The target is a HIRAN domain-containing protein from Bacillota.

Target sequence: MMKKVFITLTGTKYYFGDDFMEKGMKIRLEKEPDNEYDKEAIKVIYEGLGKVGYVANSSYTVIGEAMSAGRLYDKIGDIAYAKVVLVTQRGTICKKSLKNEAEKKPEEKNKDNI

Starting nanobody (VHH), numbered sequentially along the chain: EVKLVESGGGLVQPGGSLRLSCAASGFTFSGFVMGWYRQTPGKQRDLVADIISEGNAYYGDSVKGRFTISRDNTKNTVYLQMNSLKPEDTAVYYCAAALIYTGEPEYWGQGTQVTVSS

Structure prediction before any mutation:
């Protein structure tokens, strides 16, 4: 079972701006583990342009109840995808499908209790 | 201790130029978006320009084409070249440092006065 979460694309003004972005556009999320300033940094790539911003990771940059980069980080692989929902003056809202946590197997819990 | 120390402010006639400098210490300079903000009495600080470590810059609409921000990561210094100055540019100018993902400055300088008047 998949659930939808919202994320915020921020920092676009330093790259290509947000005029090119439209609802339904596919964007690539790539973890940046070698980022020396934020180990939870997730860069955003648009095919043909390259890096277009980052997933917001603060209460200042996150729009509404969207999920921050830190909360998303452990729920995705090193490369993941999202879709643009809405471009706003504060940032671009995107949606990401995540696996429901109830589908995880808890099978190995008791092995470490010896 | 973090320090941001602005210099280069002063009095200038309309149409003139000034170059502001901000010397930074106490943090890893290359990891921060460096910027200039300005404030007139009774108003909030407005972003003038900022620049990421890669060299990409953003300018407020009122200064685009007249002001140029630059940074020297080896000297931990950010600059604002202000050309074609107008009376509306009169303000206290603040150097600031922010992380791109947090979107607001963590560190501020004390400010330098720029006055554009006949």

All structures here are computed rather than measured, as is every judgment of whether a replacement strengthens binding, weakens it or leaves it unchanged.

The first mutant, E to F at position 54 in CDR2, ranks lower than the starting design, which remains the running best. The replacement exchanges a carboxylate for an aromatic ring, but neither sequence can be placed reliably on the target, so there are no contacts to explain the difference.

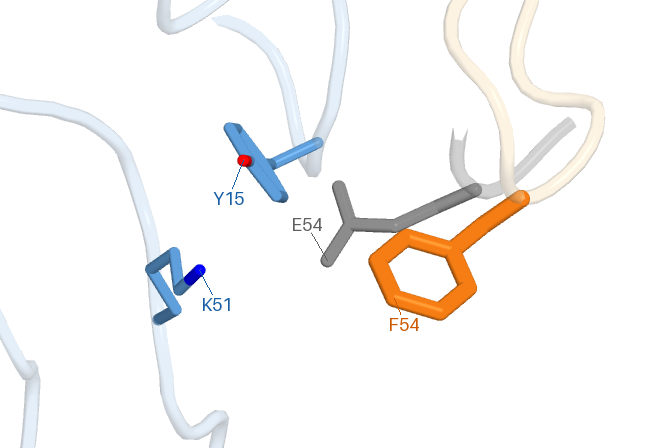
E to F at position 54 is shown with target Y15 and K51, with the old side chain in gray, the new one in orange and the target's residues in blue. Here and below, any dashes link polar atoms that lie close in one sampled model; the description keeps to bonds found in a majority of the models.

With Y to S at position 101 in CDR3, the nanobody ranks higher and becomes the running best. It now has a credible binding mode, which the tyrosine version lacks. Binder S101 hydrogen bonds to target D38, while its main chain bonds to the backbone of target N57 and to target T61. A small polar residue probably lets the loop come close enough for these bonds to form, whereas a tyrosine ring would need much more room.

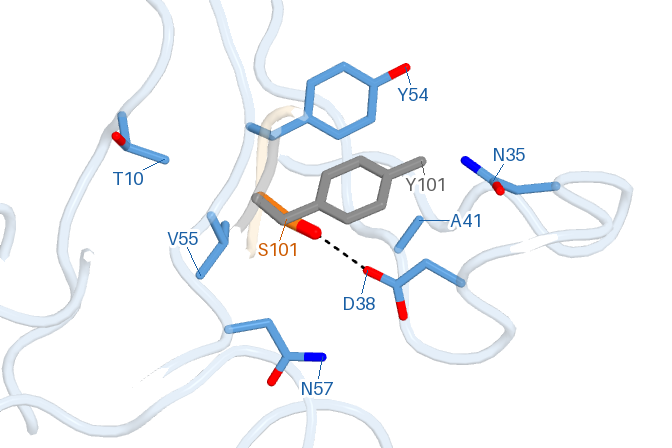
Y to S at position 101 is shown among target residues including D38, Y54 and N57.

Combining F to L at position 32 in CDR1 with T to R at position 102 in CDR3 gives a mutant that ranks higher, and both replacements are carried forward. Leucine rests against target Y37 as phenylalanine does. Arginine, like threonine, lies against target S58 and hydrogen bonds to it through the binder's main chain. These unchanged contacts do not explain the gain, and neither replacement can be credited alone.

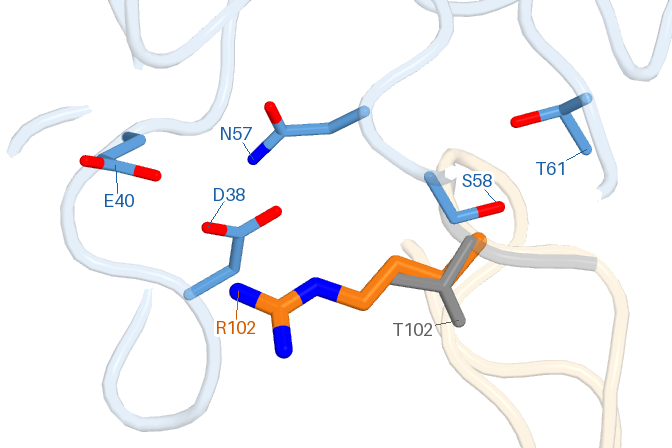
T to R at position 102 is drawn with target D38, E40, N57, S58 and T61.

L to W at position 32 ranks about level with the running best, so leucine stays. Both side chains touch target Y37. Elsewhere, binder T28 gains packing and a hydrogen bond with that tyrosine, while binder L99 loses contact with target D38. These shifts may offset one another, and position 32 appears to accept hydrophobic side chains of quite different sizes.

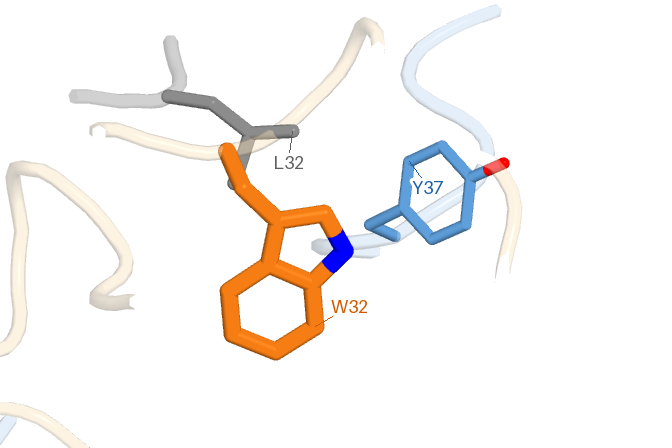
L to W at position 32 is shown beside target Y37.

In CDR2, Y to R at position 58 ranks lower and is not kept. The binder's tyrosine lies against target K13. Arginine instead contacts and hydrogen bonds to target Y14, but it also brings its positive charge close to that of the lysine. Repulsion between the two plausibly costs more than the new hydrogen bond supplies.

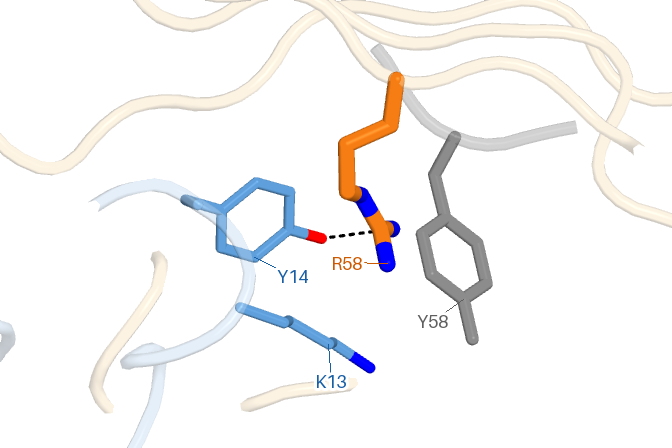
Y to R at position 58 appears with target K13 and Y14.

The mutant carrying I to L at position 52, also in CDR2, ranks below the running best. Both isomers sit against target Y14 and Y15, so the contacts alone do not account for the loss. Isoleucine branches nearer the backbone, and that shape may fit the aromatic pair more closely.

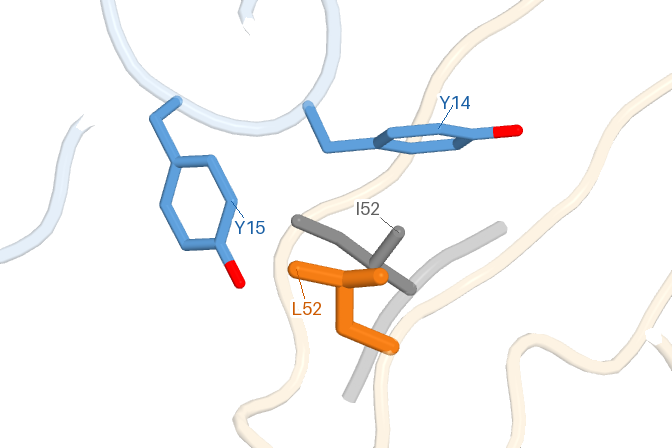
I to L at position 52 is shown with target Y14 and Y15.

When R to Y at position 102 is paired with G to I at position 103 in CDR3, the design ranks far lower, and neither replacement is retained. Binder Y102 touches target N57 and S58 and hydrogen bonds to the N57 backbone, but lacks the main-chain bond that R102 makes to S58. Binder G103 only grazes target Y60 and T61, whereas isoleucine settles against T61, and binder T28 gains contact with target E36. Added contacts are thus no guarantee of improvement. The lost bond or the loss of glycine's flexibility could be responsible, but the two replacements cannot be separated.

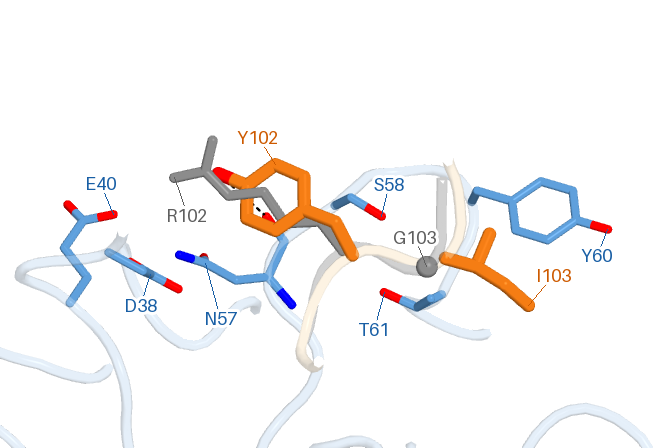
R to Y at position 102 and G to I at position 103 are drawn with target residues including N57, S58, Y60 and T61.

I to M at position 52 ranks lower, leaving isoleucine in place. Methionine keeps the contact with target Y14 but gives up the one with target Y15. Taken with the leucine result, this suggests that hydrophobicity is not sufficient here and that the compact, beta-branched shape of isoleucine matters.

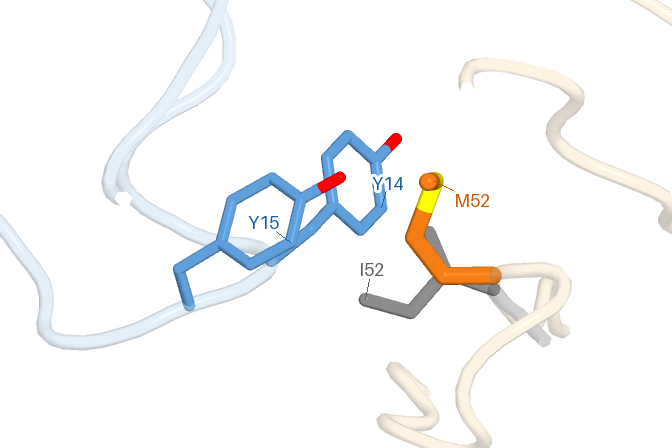
I to M at position 52 appears beside target Y14 and Y15.

A mutant with S to R at position 30 in CDR1 and R to S at position 102 ranks lower and is set aside. Binder S30 has no consistent partner, and arginine there only brushes target E36 and Y37. Serine at 102 preserves the main-chain hydrogen bond to target S58 but no longer packs against it. That lost packing is a reasonable explanation, although a cost at position 30 cannot be excluded.

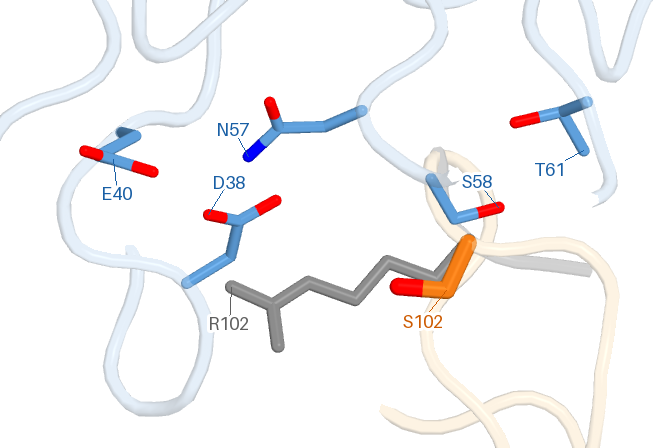
R to S at position 102 is shown with target D38, E40, N57, S58 and T61.

Together, S to T at position 30 and S to V at position 101 rank far below the running best, which is unchanged. The mutant has no dependable placement on the target. Valine lacks the hydroxyl with which binder S101 can bond to target D38, and its branching may obstruct the main-chain approach to target N57 and T61. Position 101 is the likelier cause, since binder S30 makes no lasting contact, but this mutant does not isolate it.

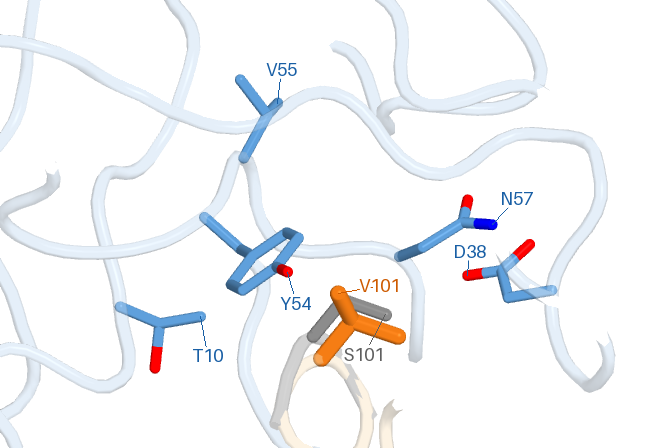
S to V at position 101 is drawn with target T10, D38, Y54, V55 and N57.

On its own, S to F at position 101 ranks far lower and is discarded. The hydrogen-bonded arrangement of serine with target D38, N57 and T61 gives way to an uncertain binding mode, much as with the original tyrosine. An aromatic ring seems too large for this site, whether or not it carries a hydroxyl.

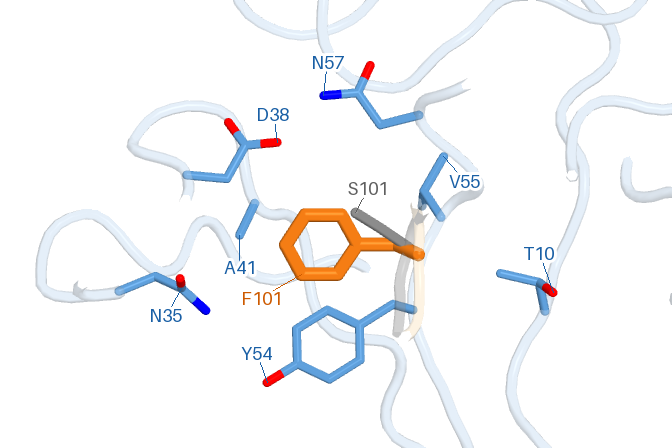
S to F at position 101 appears among target residues including N35, D38, Y54 and N57.

The neighboring CDR3 replacement, I to Y at position 100, also ranks far lower, and isoleucine is retained. Binder I100 nestles against target Y15 and Y54, whereas the tyrosine mutant cannot be positioned with confidence. The longer, rigid side chain may not fit against those rings, and could displace the adjacent binder S101 as well.

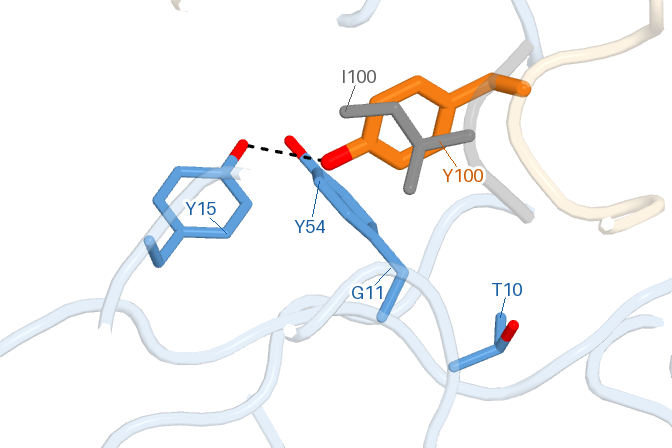
I to Y at position 100 is shown with target T10, G11, Y15 and Y54.

Y to L at position 58 ranks higher and enters the running best. Where tyrosine touches only target K13, leucine lies against both K13 and Y14. Arginine at this position also reaches target Y14 yet ranks lower, so the benefit probably comes from covering the ring and the lysine's hydrocarbon stem without introducing a positive charge.

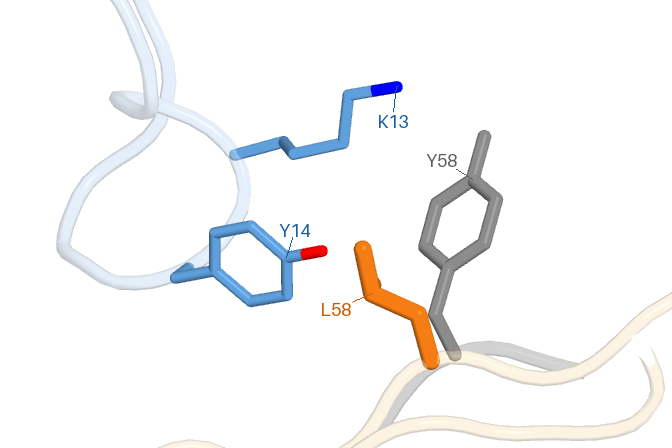
Y to L at position 58 is drawn beside target K13 and Y14.

Adding a methyl group in CDR1, through G to A at position 31, yields a mutant that ranks lower and is not adopted. The glycine backbone hydrogen bonds to target Y54, while alanine loses that bond and makes only marginal contact with target N35. Even this small side chain may shift the loop or disfavor a backbone conformation open to glycine.

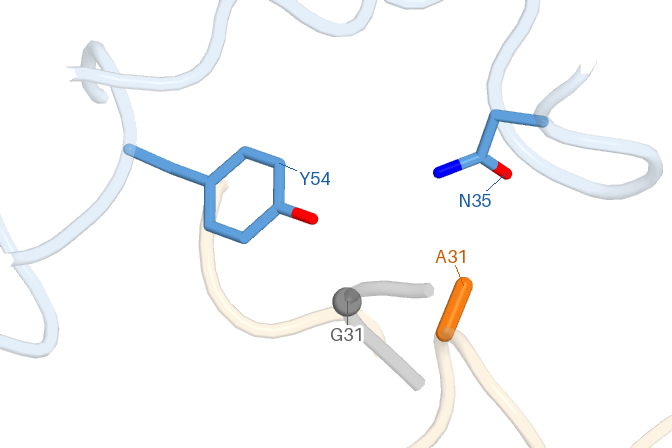
G to A at position 31 appears with target N35 and Y54.

The CDR3 mutant with S to F at position 101 and E to G at position 104 ranks far lower, and neither replacement goes forward. In the running best, S101 touches target A56 in addition to making its hydrogen bonds, and E104 leans on target Y60. No reliable complex emerges for the mutant. Phenylalanine at 101 already causes a large drop by itself, so little can be learned about glycine at 104 except that it does not rescue the design.

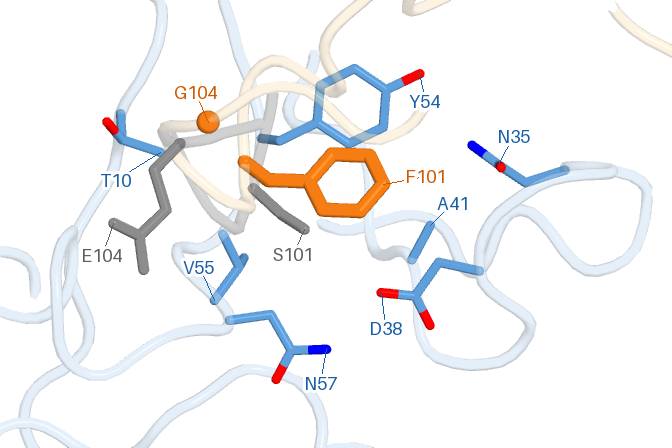
The mutant with S to F at position 101 and E to G at position 104 is shown near target residues including D38, Y54 and N57.

F to N at position 29 in CDR1, together with L to V at position 58, leaves the rank essentially unchanged, and the running best stands. Binder position 29 trades packing against target Y37 for a hydrogen bond to the backbone of target D34. Valine at 58 keeps leucine's contacts with target K13 and Y14. This is consistent with a preference for aliphatic residues at 58, although opposing effects of the two replacements could be hidden.

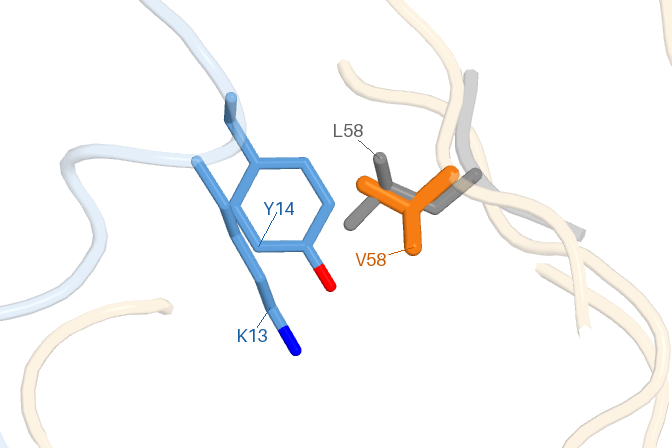
L to V at position 58 is shown with target K13 and Y14.

With D to F at position 50 in CDR2 and L to A at position 99 in CDR3, the nanobody ranks far lower, so both original residues stay. Binder D50 contacts and hydrogen bonds to target Y14, which phenylalanine scarcely reaches. Binder L99 spans target Y37 and D38, while alanine retains only Y37. New packing of binder S101 against target Y54 and binder R102 against target D38 does not compensate. The drop may reflect the missing hydrogen bond, the shortened side chain at 99, or both.

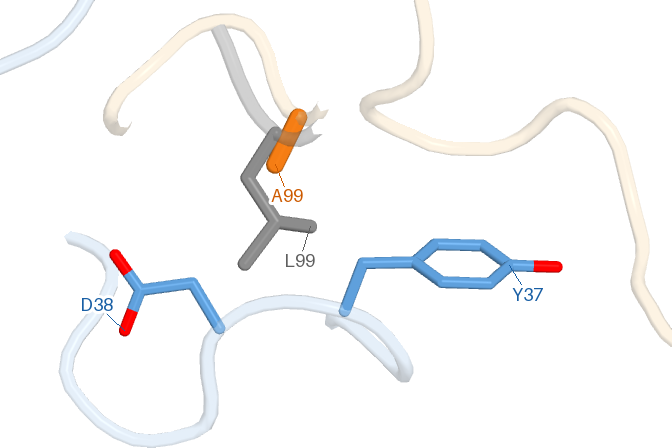
L to A at position 99 is drawn with target Y37 and D38.

Pairing E to D at position 54 with E to Y at position 104 produces a mutant that ranks higher and takes over as the running best. Aspartate keeps the salt bridge to target K51 and adds packing and a hydrogen bond with target Y15. Tyrosine at 104 meets target Y60, as glutamate does, but offers it an aromatic surface. Nearby, the hydrogen bond from binder N56 to the target Y14 backbone becomes one between the two main chains, and N56 also bonds to the backbone of target Y15. Binder I100 exchanges its contact with target Y15 for one with target G11. The shorter acid may let CDR2 sit closer, but its contribution cannot be distinguished from that of Y104.

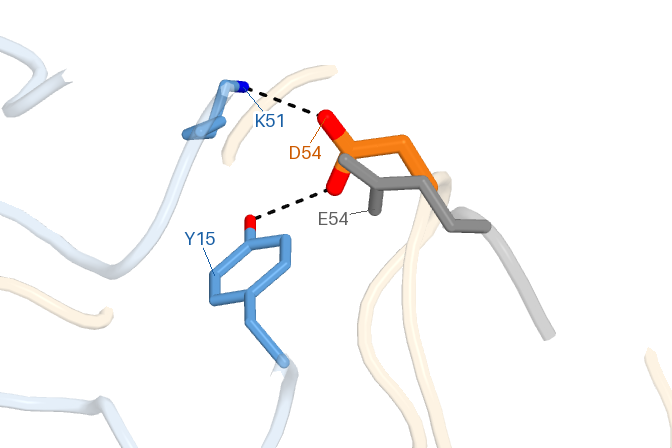
E to D at position 54 appears beside target Y15 and K51.

R to G at position 102 ranks far lower, and arginine is kept. In the running best, R102 lies against target S58 and hydrogen bonds to the backbone of target N57. Glycine loses both interactions, although the main-chain bond to S58 survives and binder S101 gains contact with target A56. This single replacement suggests that the arginine side chain matters, through its contacts or because glycine leaves the loop too flexible.

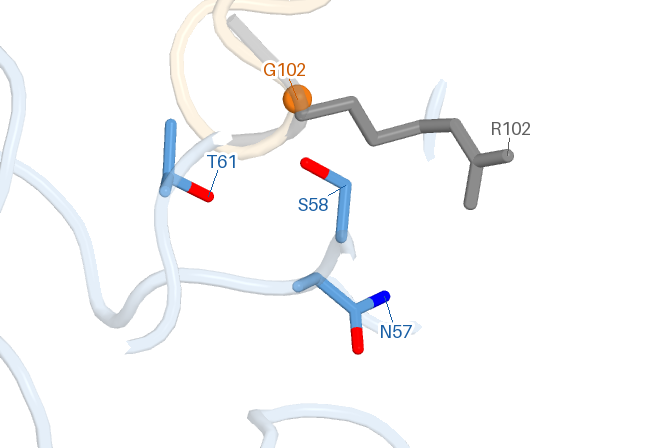
R to G at position 102 is shown with target N57, S58 and T61.

The best design overall carries F to L at position 32, E to D at position 54, Y to L at position 58, Y to S at position 101, T to R at position 102 and E to Y at position 104. It ranks far higher than the starting nanobody, and its interface is predicted with confidence.

Final sequence: EVKLVESGGGLVQPGGSLRLSCAASGFTFSGLVMGWYRQTPGKQRDLVADIISDGNALYGDSVKGRFTISRDNTKNTVYLQMNSLKPEDTAVYYCAAALISRGYPEYWGQGTQVTVSS

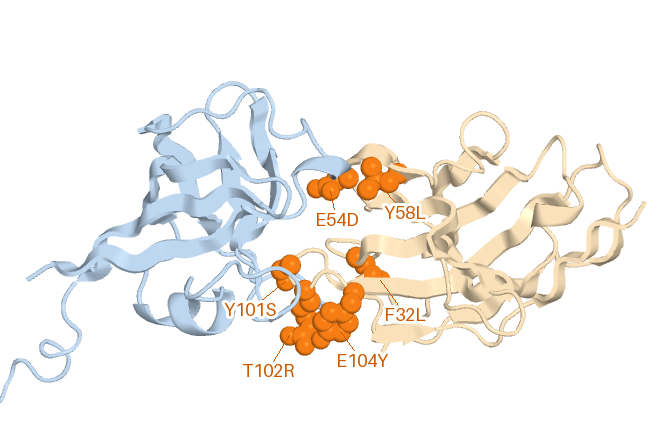
The whole final complex is shown with the target in pale blue, the binder in pale orange and the side chains that differ from the start as orange spheres.

Against this target, the predictions favor a CDR3 whose main chain can hydrogen bond to target N57, S58 and T61. The clearest preference is for a small polar residue at binder position 101, where serine also bonds to target D38. On either side, the favored residues are isoleucine at 100, against target G11, Y14 and Y54, and arginine at 102, along target N57 and S58. Binder L32 and L99 supply hydrophobic cover for target Y37, with tryptophan tolerated at 32, and binder Y104 meets target Y60, although its separate value is unknown.

Around target Y14 and Y15, the predictions favor a CDR2 that mixes aliphatic packing with polar contacts. Isoleucine is preferred at 52 and leucine, or perhaps valine, at 58, while binder N56 bonds to the target backbone. The best design also has aspartate at 50 for target Y14 and at 54 for target Y15 and K51, though the support for each comes from paired replacements.

Predicted binding suffers most with aromatic residues at binder positions 100 or 101, with glycine at 102, and in the paired mutants that put valine at 101, tyrosine and isoleucine at 102 and 103, or phenylalanine at 50 with alanine at 99. It also declines with a positive charge at 58 beside target K13, with phenylalanine at 54, and with changes as modest as leucine or methionine at 52 or alanine in place of binder G31.